Substitutions in an antibody Fv designed against a DUF1285 protein

The target was a DUF1285 domain-containing protein from Falsirhodobacter. The site spanned helices, strands and loops, with both nonpolar and polar side chains. No laboratory data were used, and all structures and effects on binding were predicted by computation.

Target sequence: MPKTDDAQNAVRGLIRTSGPAPVHLWDPPFCGMIDMRIDREGVWHHEGRPITRPALVQLFSNILKREGEGYVLVTPVEKVGITVEDVPFVVIDAHVAGAGIDLITQVGDRVPLTGLRMAGDVPYAPIRGGMEGRIDRKTFYRLVDLAVEEDGRIGLRTDRFIPIGPAAA

Starting Fv: VH: EVKLVESGGGLVKLGGSLKLSCAASGFTFSDYTMSWVRQTPEKRLELVAAINPSGSSTYYPDTVKGLFTISRDNAKNTLYLQMSRLKSEDTALYYCTRVQVDYGFLSRIDYWGQGTSVTVSS VL: DIVLTQSTSSLSASLGDRVTITCRASQDVFGVLSWYQQRPDGTVKLLIYYTSDLASGVPSRFSGSGSGTDYSLTITNLEQEDIATYFCQQGLGRFLFTFGGGTKLEIK

Residues were numbered sequentially along each chain, without an antibody numbering scheme. Each round began from the best design so far and was compared with it.

Round 1 changed D to Y at heavy-chain position 31 and L to T at light-chain position 96. Predicted affinity was about the same, and neither substitution was kept. In CDR-L3, threonine retained leucine's contact with target V77 and hydrogen-bonded to target E78, against which leucine had simply rested. Heavy-chain position 31 had no stable contact in either form.

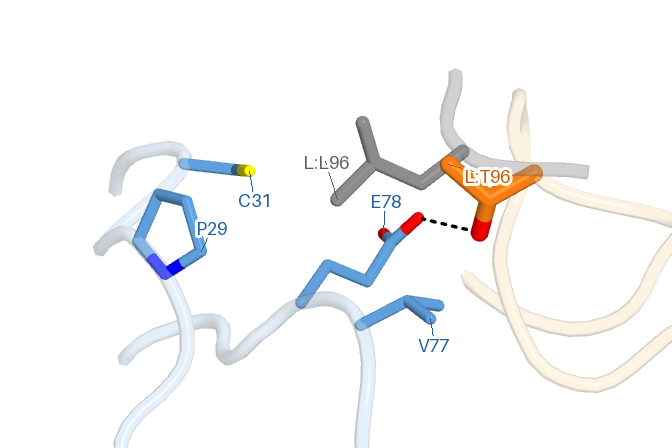
L (gray) to T (orange) at light-chain position 96, with target P29, C31, V77 and E78 in blue. In every panel, a dashed line is a polar contact in that particular model; a bond that most other predictions lack is treated as absent in the text.

Round 2 changed F to W at light-chain position 30 and T to H at light-chain position 51, leaving predicted affinity essentially unchanged. In CDR-L1, phenylalanine had touched target T17, A21, W26, L59 and I63, whereas tryptophan retained only L59. Light-chain position 51 lost a glancing contact with target G13. The contacts did not explain why these losses were tolerated. The starting design remained in place.

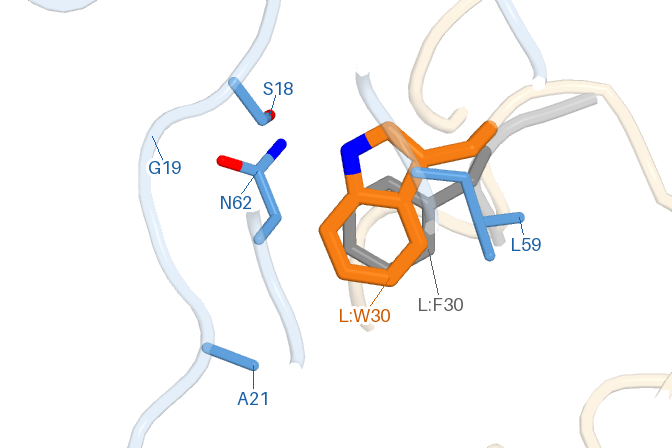
F to W at light-chain position 30, with the old binder overlaid on the new pose near target A21, L59 and N62.

In round 3, R to Y at heavy-chain position 108 and R to L at light-chain position 94 were predicted to weaken binding and were discarded. Light-chain R94, in CDR-L3, had hydrogen-bonded to the backbone of target C31 and, through its own backbone, to target E78. Leucine made no lasting contact, the pose shifted, and light-chain L96 also left target E78. Heavy-chain position 108 had no stable contact, although an indirect effect on CDR-H3 was possible.

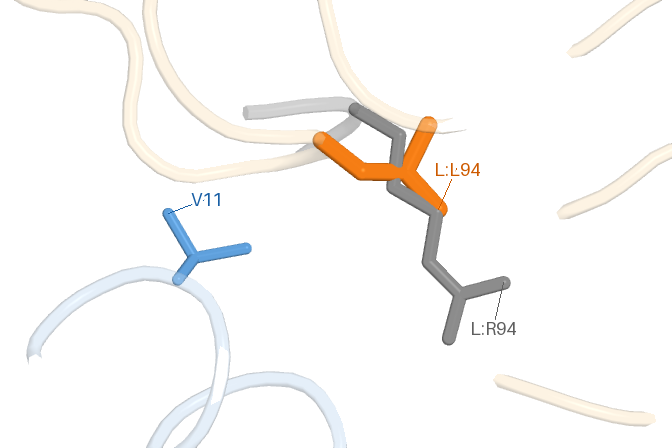
R to L at light-chain position 94, with the old binder overlaid on the new pose and target V11 shown.

Round 4 changed V to T at light-chain position 29 and F to Y at light-chain position 30. Predicted affinity was higher, and both were carried forward. Tyrosine kept the ring contacts with target A21, L59 and I63, exchanged T17 and W26 for S18 and N62, and hydrogen-bonded to the target backbone at G19 and A21. A hydroxyl-bearing ring plausibly suited this junction of nonpolar helix surface and exposed loop backbone. Light-chain position 29 made no stable contact, but its contribution could not be separated.

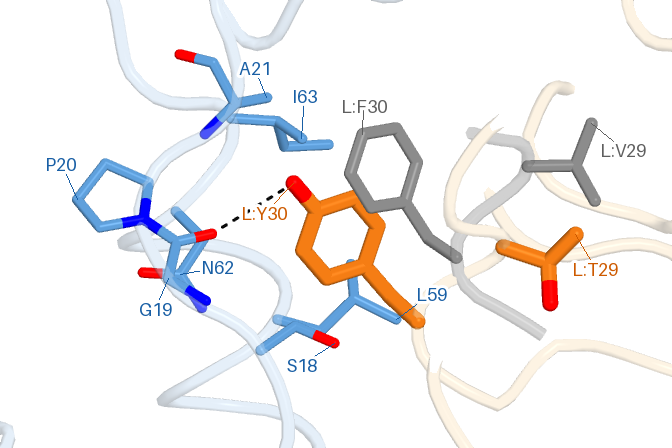
V to T at light-chain position 29 and F to Y at position 30, with target G19, A21, L59, N62 and I63.

Round 5 combined Y to F at light-chain position 30 with L to I at light-chain position 96. Predicted affinity held level, so neither was adopted. Phenylalanine resumed its earlier contacts and lost the hydrogen bonds. Isoleucine added contacts with target P29 and C31 and a backbone hydrogen bond to target E78. Those gains may have offset the missing hydroxyl, or the hydroxyl may have mattered little.

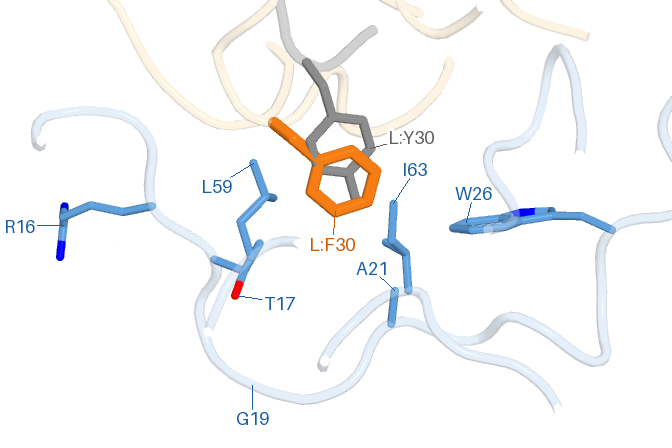
Y to F at light-chain position 30, with target T17, A21, W26, L59 and I63.

Round 6 changed F to N at heavy-chain position 105 and Q to W at light-chain position 27. Predicted affinity was lower, and the pair was dropped. In CDR-H3, phenylalanine had nestled among target I63, L73, T75, E78 and V80, whereas the small, polar asparagine reached only I34. Uncovering that largely nonpolar patch was a likely cost, although light-chain position 27 also moved, from target P76 to P22 and W26.

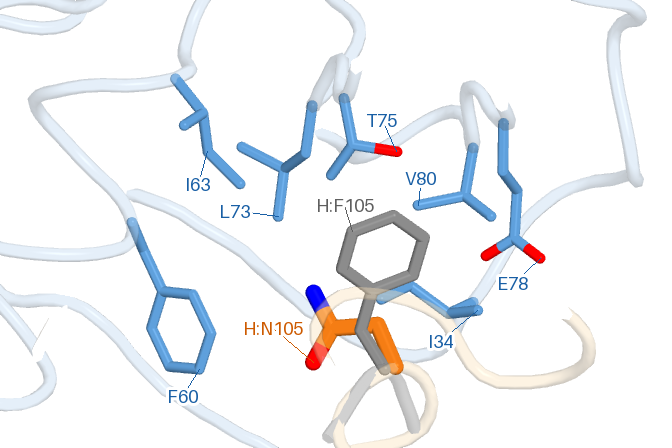
F to N at heavy-chain position 105, with target I34, I63, L73, T75 and V80.

In round 7, S to G at heavy-chain position 56 and R to L at light-chain position 94 made no appreciable difference to predicted affinity and were not kept. Arginine's salt bridge to target E78 and contacts with C31 gave way to a backbone hydrogen bond to E78 and a nonpolar contact with target V80, which may have compensated. Heavy-chain position 56 stayed out of the interface.

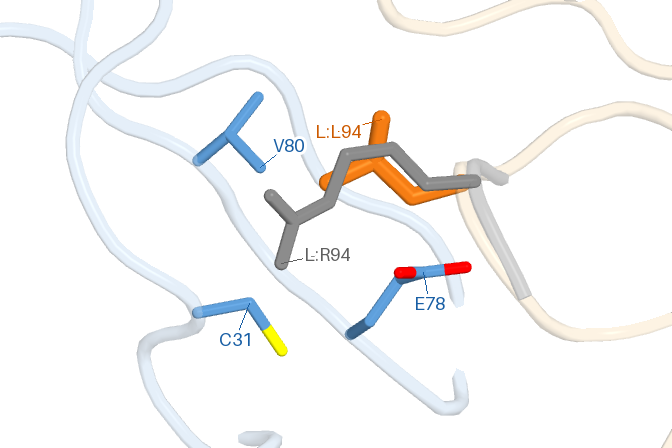
R to L at light-chain position 94, with target C31, E78 and V80.

Round 8 changed Y to S at heavy-chain position 103 and G to N at light-chain position 93. Predicted affinity was much lower, and both were rejected. The CDR-H3 tyrosine had lain against target H46, I51, L56 and F60, while the glycine had only grazed target E78. The variant could not be placed reliably on the target. Loss of the ring was a plausible cause, but replacing a flexible glycine could also have strained CDR-L3.

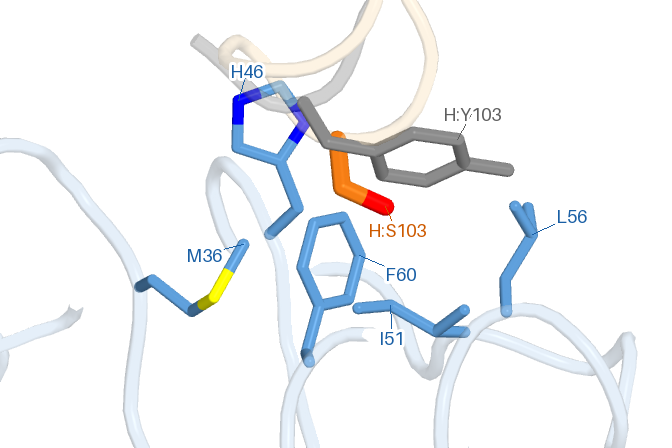
Y to S at heavy-chain position 103, with target H46, I51, L56 and F60.

Round 9 introduced D to Y at light-chain position 53 and L to W at light-chain position 96, with little change in predicted affinity. Tryptophan kept target V77 and traded E78 for T75 and P76, suggesting that this spot accepted side chains of varied size. Light-chain position 53, in CDR-L2, had no steady partner either way. Neither substitution was retained.

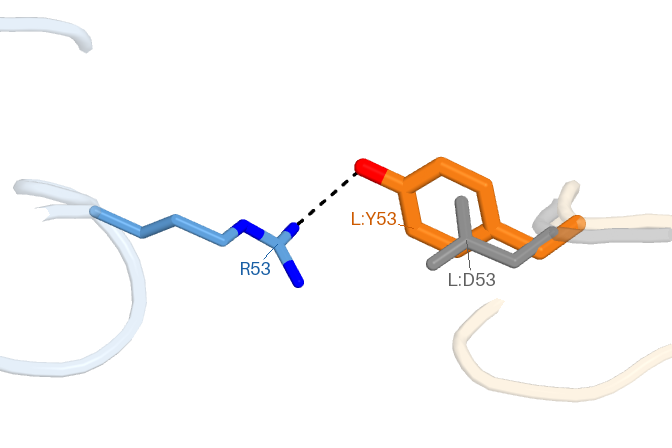
D to Y at light-chain position 53, with target R53.

In round 10, G to S at heavy-chain position 104 and T to L at light-chain position 51 were predicted to strengthen binding, and both entered the best design so far. Glycine had only brushed target I34 and H46. Serine settled against I34 and hydrogen-bonded to H46, probably a good use of a small polar side chain. Light-chain position 51 had no stable contact before or after, though its role was not isolated. Elsewhere, light-chain D28 gained a hydrogen bond to the backbone of target S18.

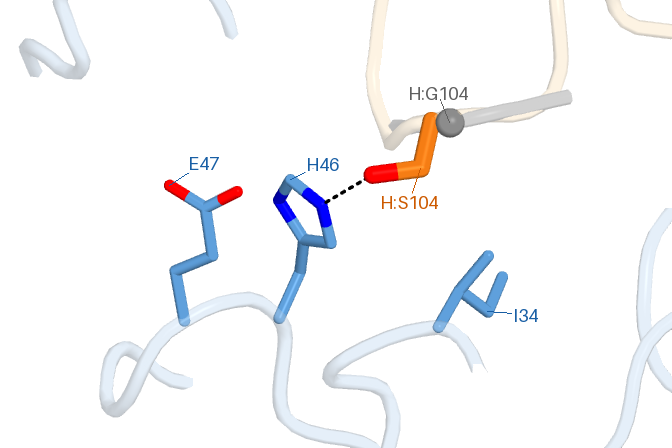
G to S at heavy-chain position 104, with the old binder overlaid on the new pose near target I34, H46 and E47.

Round 11 changed Y to L at both heavy-chain position 103 and light-chain position 30. The pair was predicted to weaken binding greatly and was discarded. The heavy-chain leucine kept target H46, L56 and F60 but lost I51. The light-chain leucine kept only target L59 and I63, and light-chain D28 lost its hydrogen bonds to target S18. Leucine apparently preserved some nonpolar contact without matching tyrosine's reach, though the cost could not be divided between the positions.

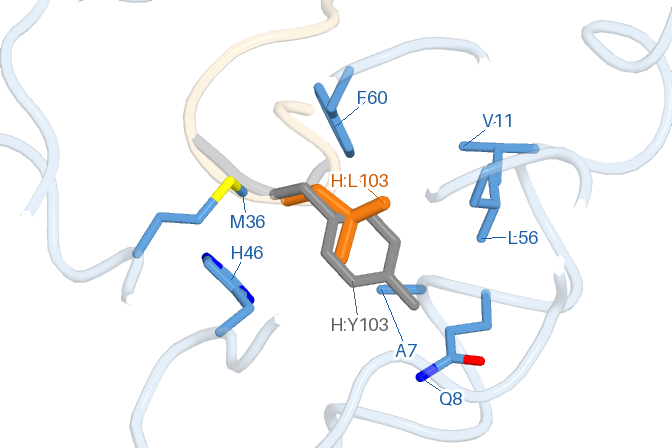
Y to L at heavy-chain position 103, with target M36, H46, L56 and F60.

Round 12 paired Q to I at heavy-chain position 100 with R to L at light-chain position 94. Predicted affinity was lower, and neither was kept. Leucine again touched target V80 and preserved the backbone hydrogen bond to E78 without the salt bridge. Because round 7 had tolerated that exchange, the lost charge was an incomplete explanation. The changed background or heavy-chain I100, despite its lack of stable contact, may have contributed.

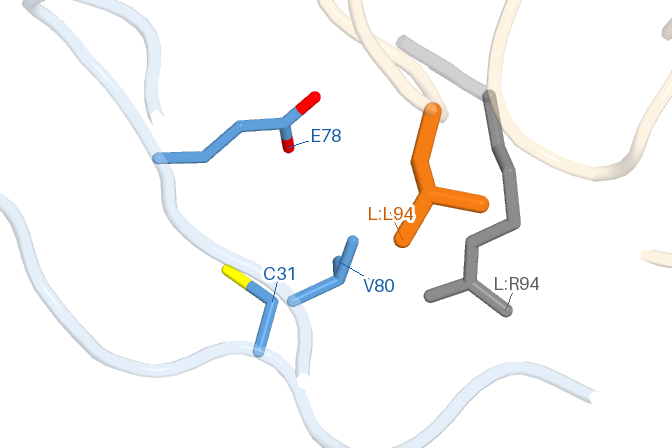
R to L at light-chain position 94, with the old binder overlaid on the new pose near target C31, E78 and V80.

Round 13 changed Y to W at heavy-chain position 59 and Y to L at light-chain position 30. Predicted affinity was similar, and the best design so far stood. Leucine touched target I63 and T75 without tyrosine's hydrogen bonds, and the CDR-H2 substitution removed a faint contact with target V77. New contacts from heavy-chain Y103 to target M36 and heavy-chain F105 to target F60 may have balanced the losses.

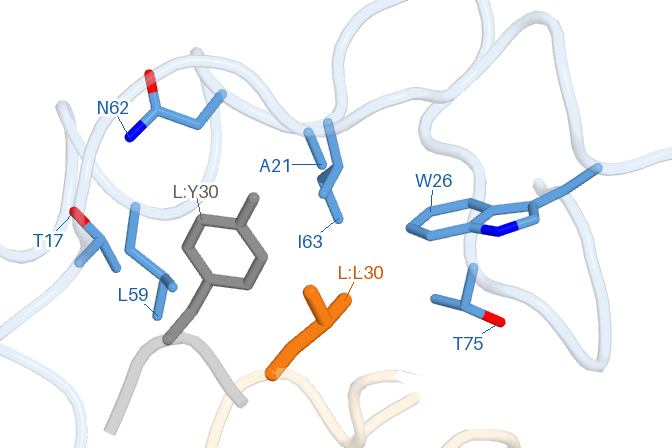
Y to L at light-chain position 30, with target A21, L59, N62, I63 and T75.

In round 14, F to Y at heavy-chain position 105 and L to Y at heavy-chain position 106 gave far lower predicted affinity and were rejected. Phenylalanine had occupied the patch around target I63, L73 and V80, while leucine had covered target L59 and F60. Added bulk or buried hydroxyls may have suited these nonpolar surfaces poorly, but the modelled pose was too uncertain to show this.

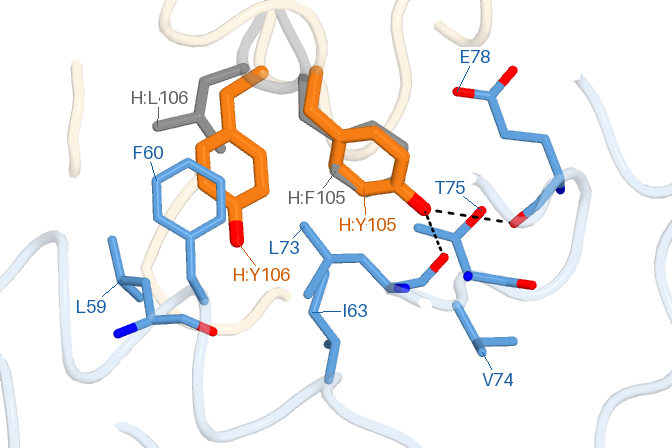
F to Y at heavy-chain position 105 and L to Y at position 106, with target L59, F60, I63, L73 and T75.

Round 15 changed Y to L at light-chain position 30 and Y to F at light-chain position 50. Binding was predicted to weaken, and both were dropped. Leucine retained target L59 and I63 but lost the hydrogen bonds to the target loop, and light-chain R94 lost its salt bridge to target E78. Light-chain position 50 had no stable contact. Given round 13, the cost of leucine seemed to depend on accompanying changes.

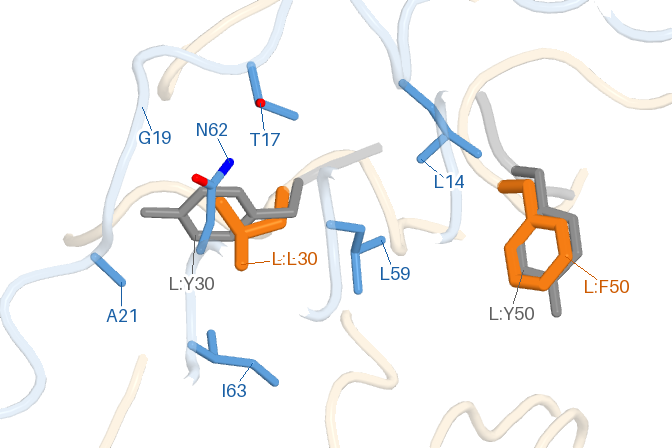
Y to L at light-chain position 30 and Y to F at position 50, with target L14, G19, A21, L59 and I63.

Round 16 changed P to S at heavy-chain position 53 and S to L at light-chain position 52. Predicted affinity was higher, and both were kept. Neither position engaged the target steadily before or after. However, light-chain L51, introduced in round 10, now lay against target R53 and A55 and hydrogen-bonded to R53 through its own backbone. The gain was probably indirect, perhaps from a repositioned CDR-L2, and could not be assigned to either substitution.

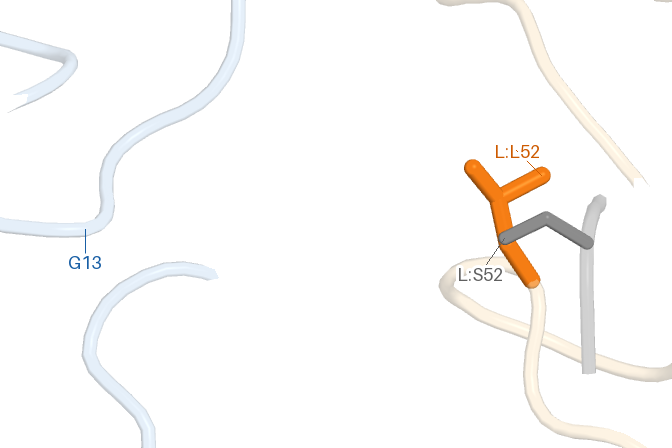
S to L at light-chain position 52, with target G13.

In round 17, S to V at heavy-chain position 104 and G to W at light-chain position 31 were predicted to weaken binding sharply and were discarded. Valine still touched target I34 but had no hydroxyl to bond with H46. Where glycine had skimmed target I15, tryptophan contacted I15, A55, L56 and L59 and hydrogen-bonded to the A55 backbone. Meanwhile, light-chain L51 lost its hold on target R53. The new contacts apparently did not repay the disruption of existing ones.

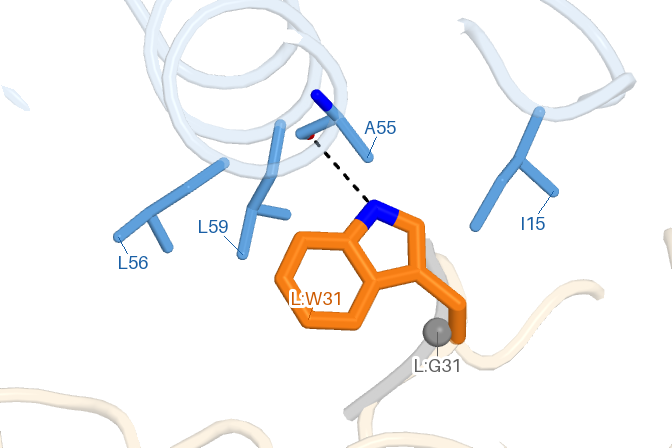
G to W at light-chain position 31, with target I15, A55, L56 and L59.

The best design overall came from round 16, with a confidently modelled interface and much higher predicted affinity than the start. It carried heavy-chain S53 and S104 and light-chain T29, Y30, L51 and L52.

Final Fv: VH: EVKLVESGGGLVKLGGSLKLSCAASGFTFSDYTMSWVRQTPEKRLELVAAINSSGSSTYYPDTVKGLFTISRDNAKNTLYLQMSRLKSEDTALYYCTRVQVDYSFLSRIDYWGQGTSVTVSS VL: DIVLTQSTSSLSASLGDRVTITCRASQDTYGVLSWYQQRPDGTVKLLIYYLLDLASGVPSRFSGSGSGTDYSLTITNLEQEDIATYFCQQGLGRFLFTFGGGTKLEIK

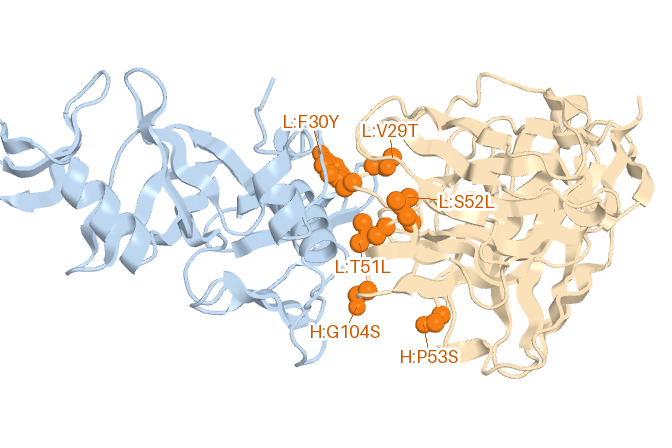
The final complex, with the target pale blue, the binder pale orange and side chains that differ from the start as orange spheres.

The predictions favored a largely hydrophobic CDR-H3. Heavy-chain Y103 supplied an aromatic ring for target H46, I51, L56 and F60, heavy-chain F105 a nonpolar ring for target I63, L73 and V80, and heavy-chain L106 an aliphatic side chain for target L59 and F60. Among them, a small hydroxyl side chain at heavy-chain position 104 reached target H46.

Around this core, the favored design placed light-chain Y30 between the target's helix and loop backbone, light-chain L51 against target R53, A55 and L56, and light-chain D53 and R94 in salt bridges with target R53 and E78, respectively. Light-chain position 96 accepted varied side chains, whereas leucine at light-chain position 30 or 94 was tolerated only sometimes. Because substitutions came in pairs, individual preferences remained inferences. Within that limit, the predictions argued against removing the rings at heavy-chain positions 103 and 105, placing tyrosine at both heavy-chain positions 105 and 106, or combining loss of the heavy-chain S104 hydroxyl with bulk at light-chain position 31.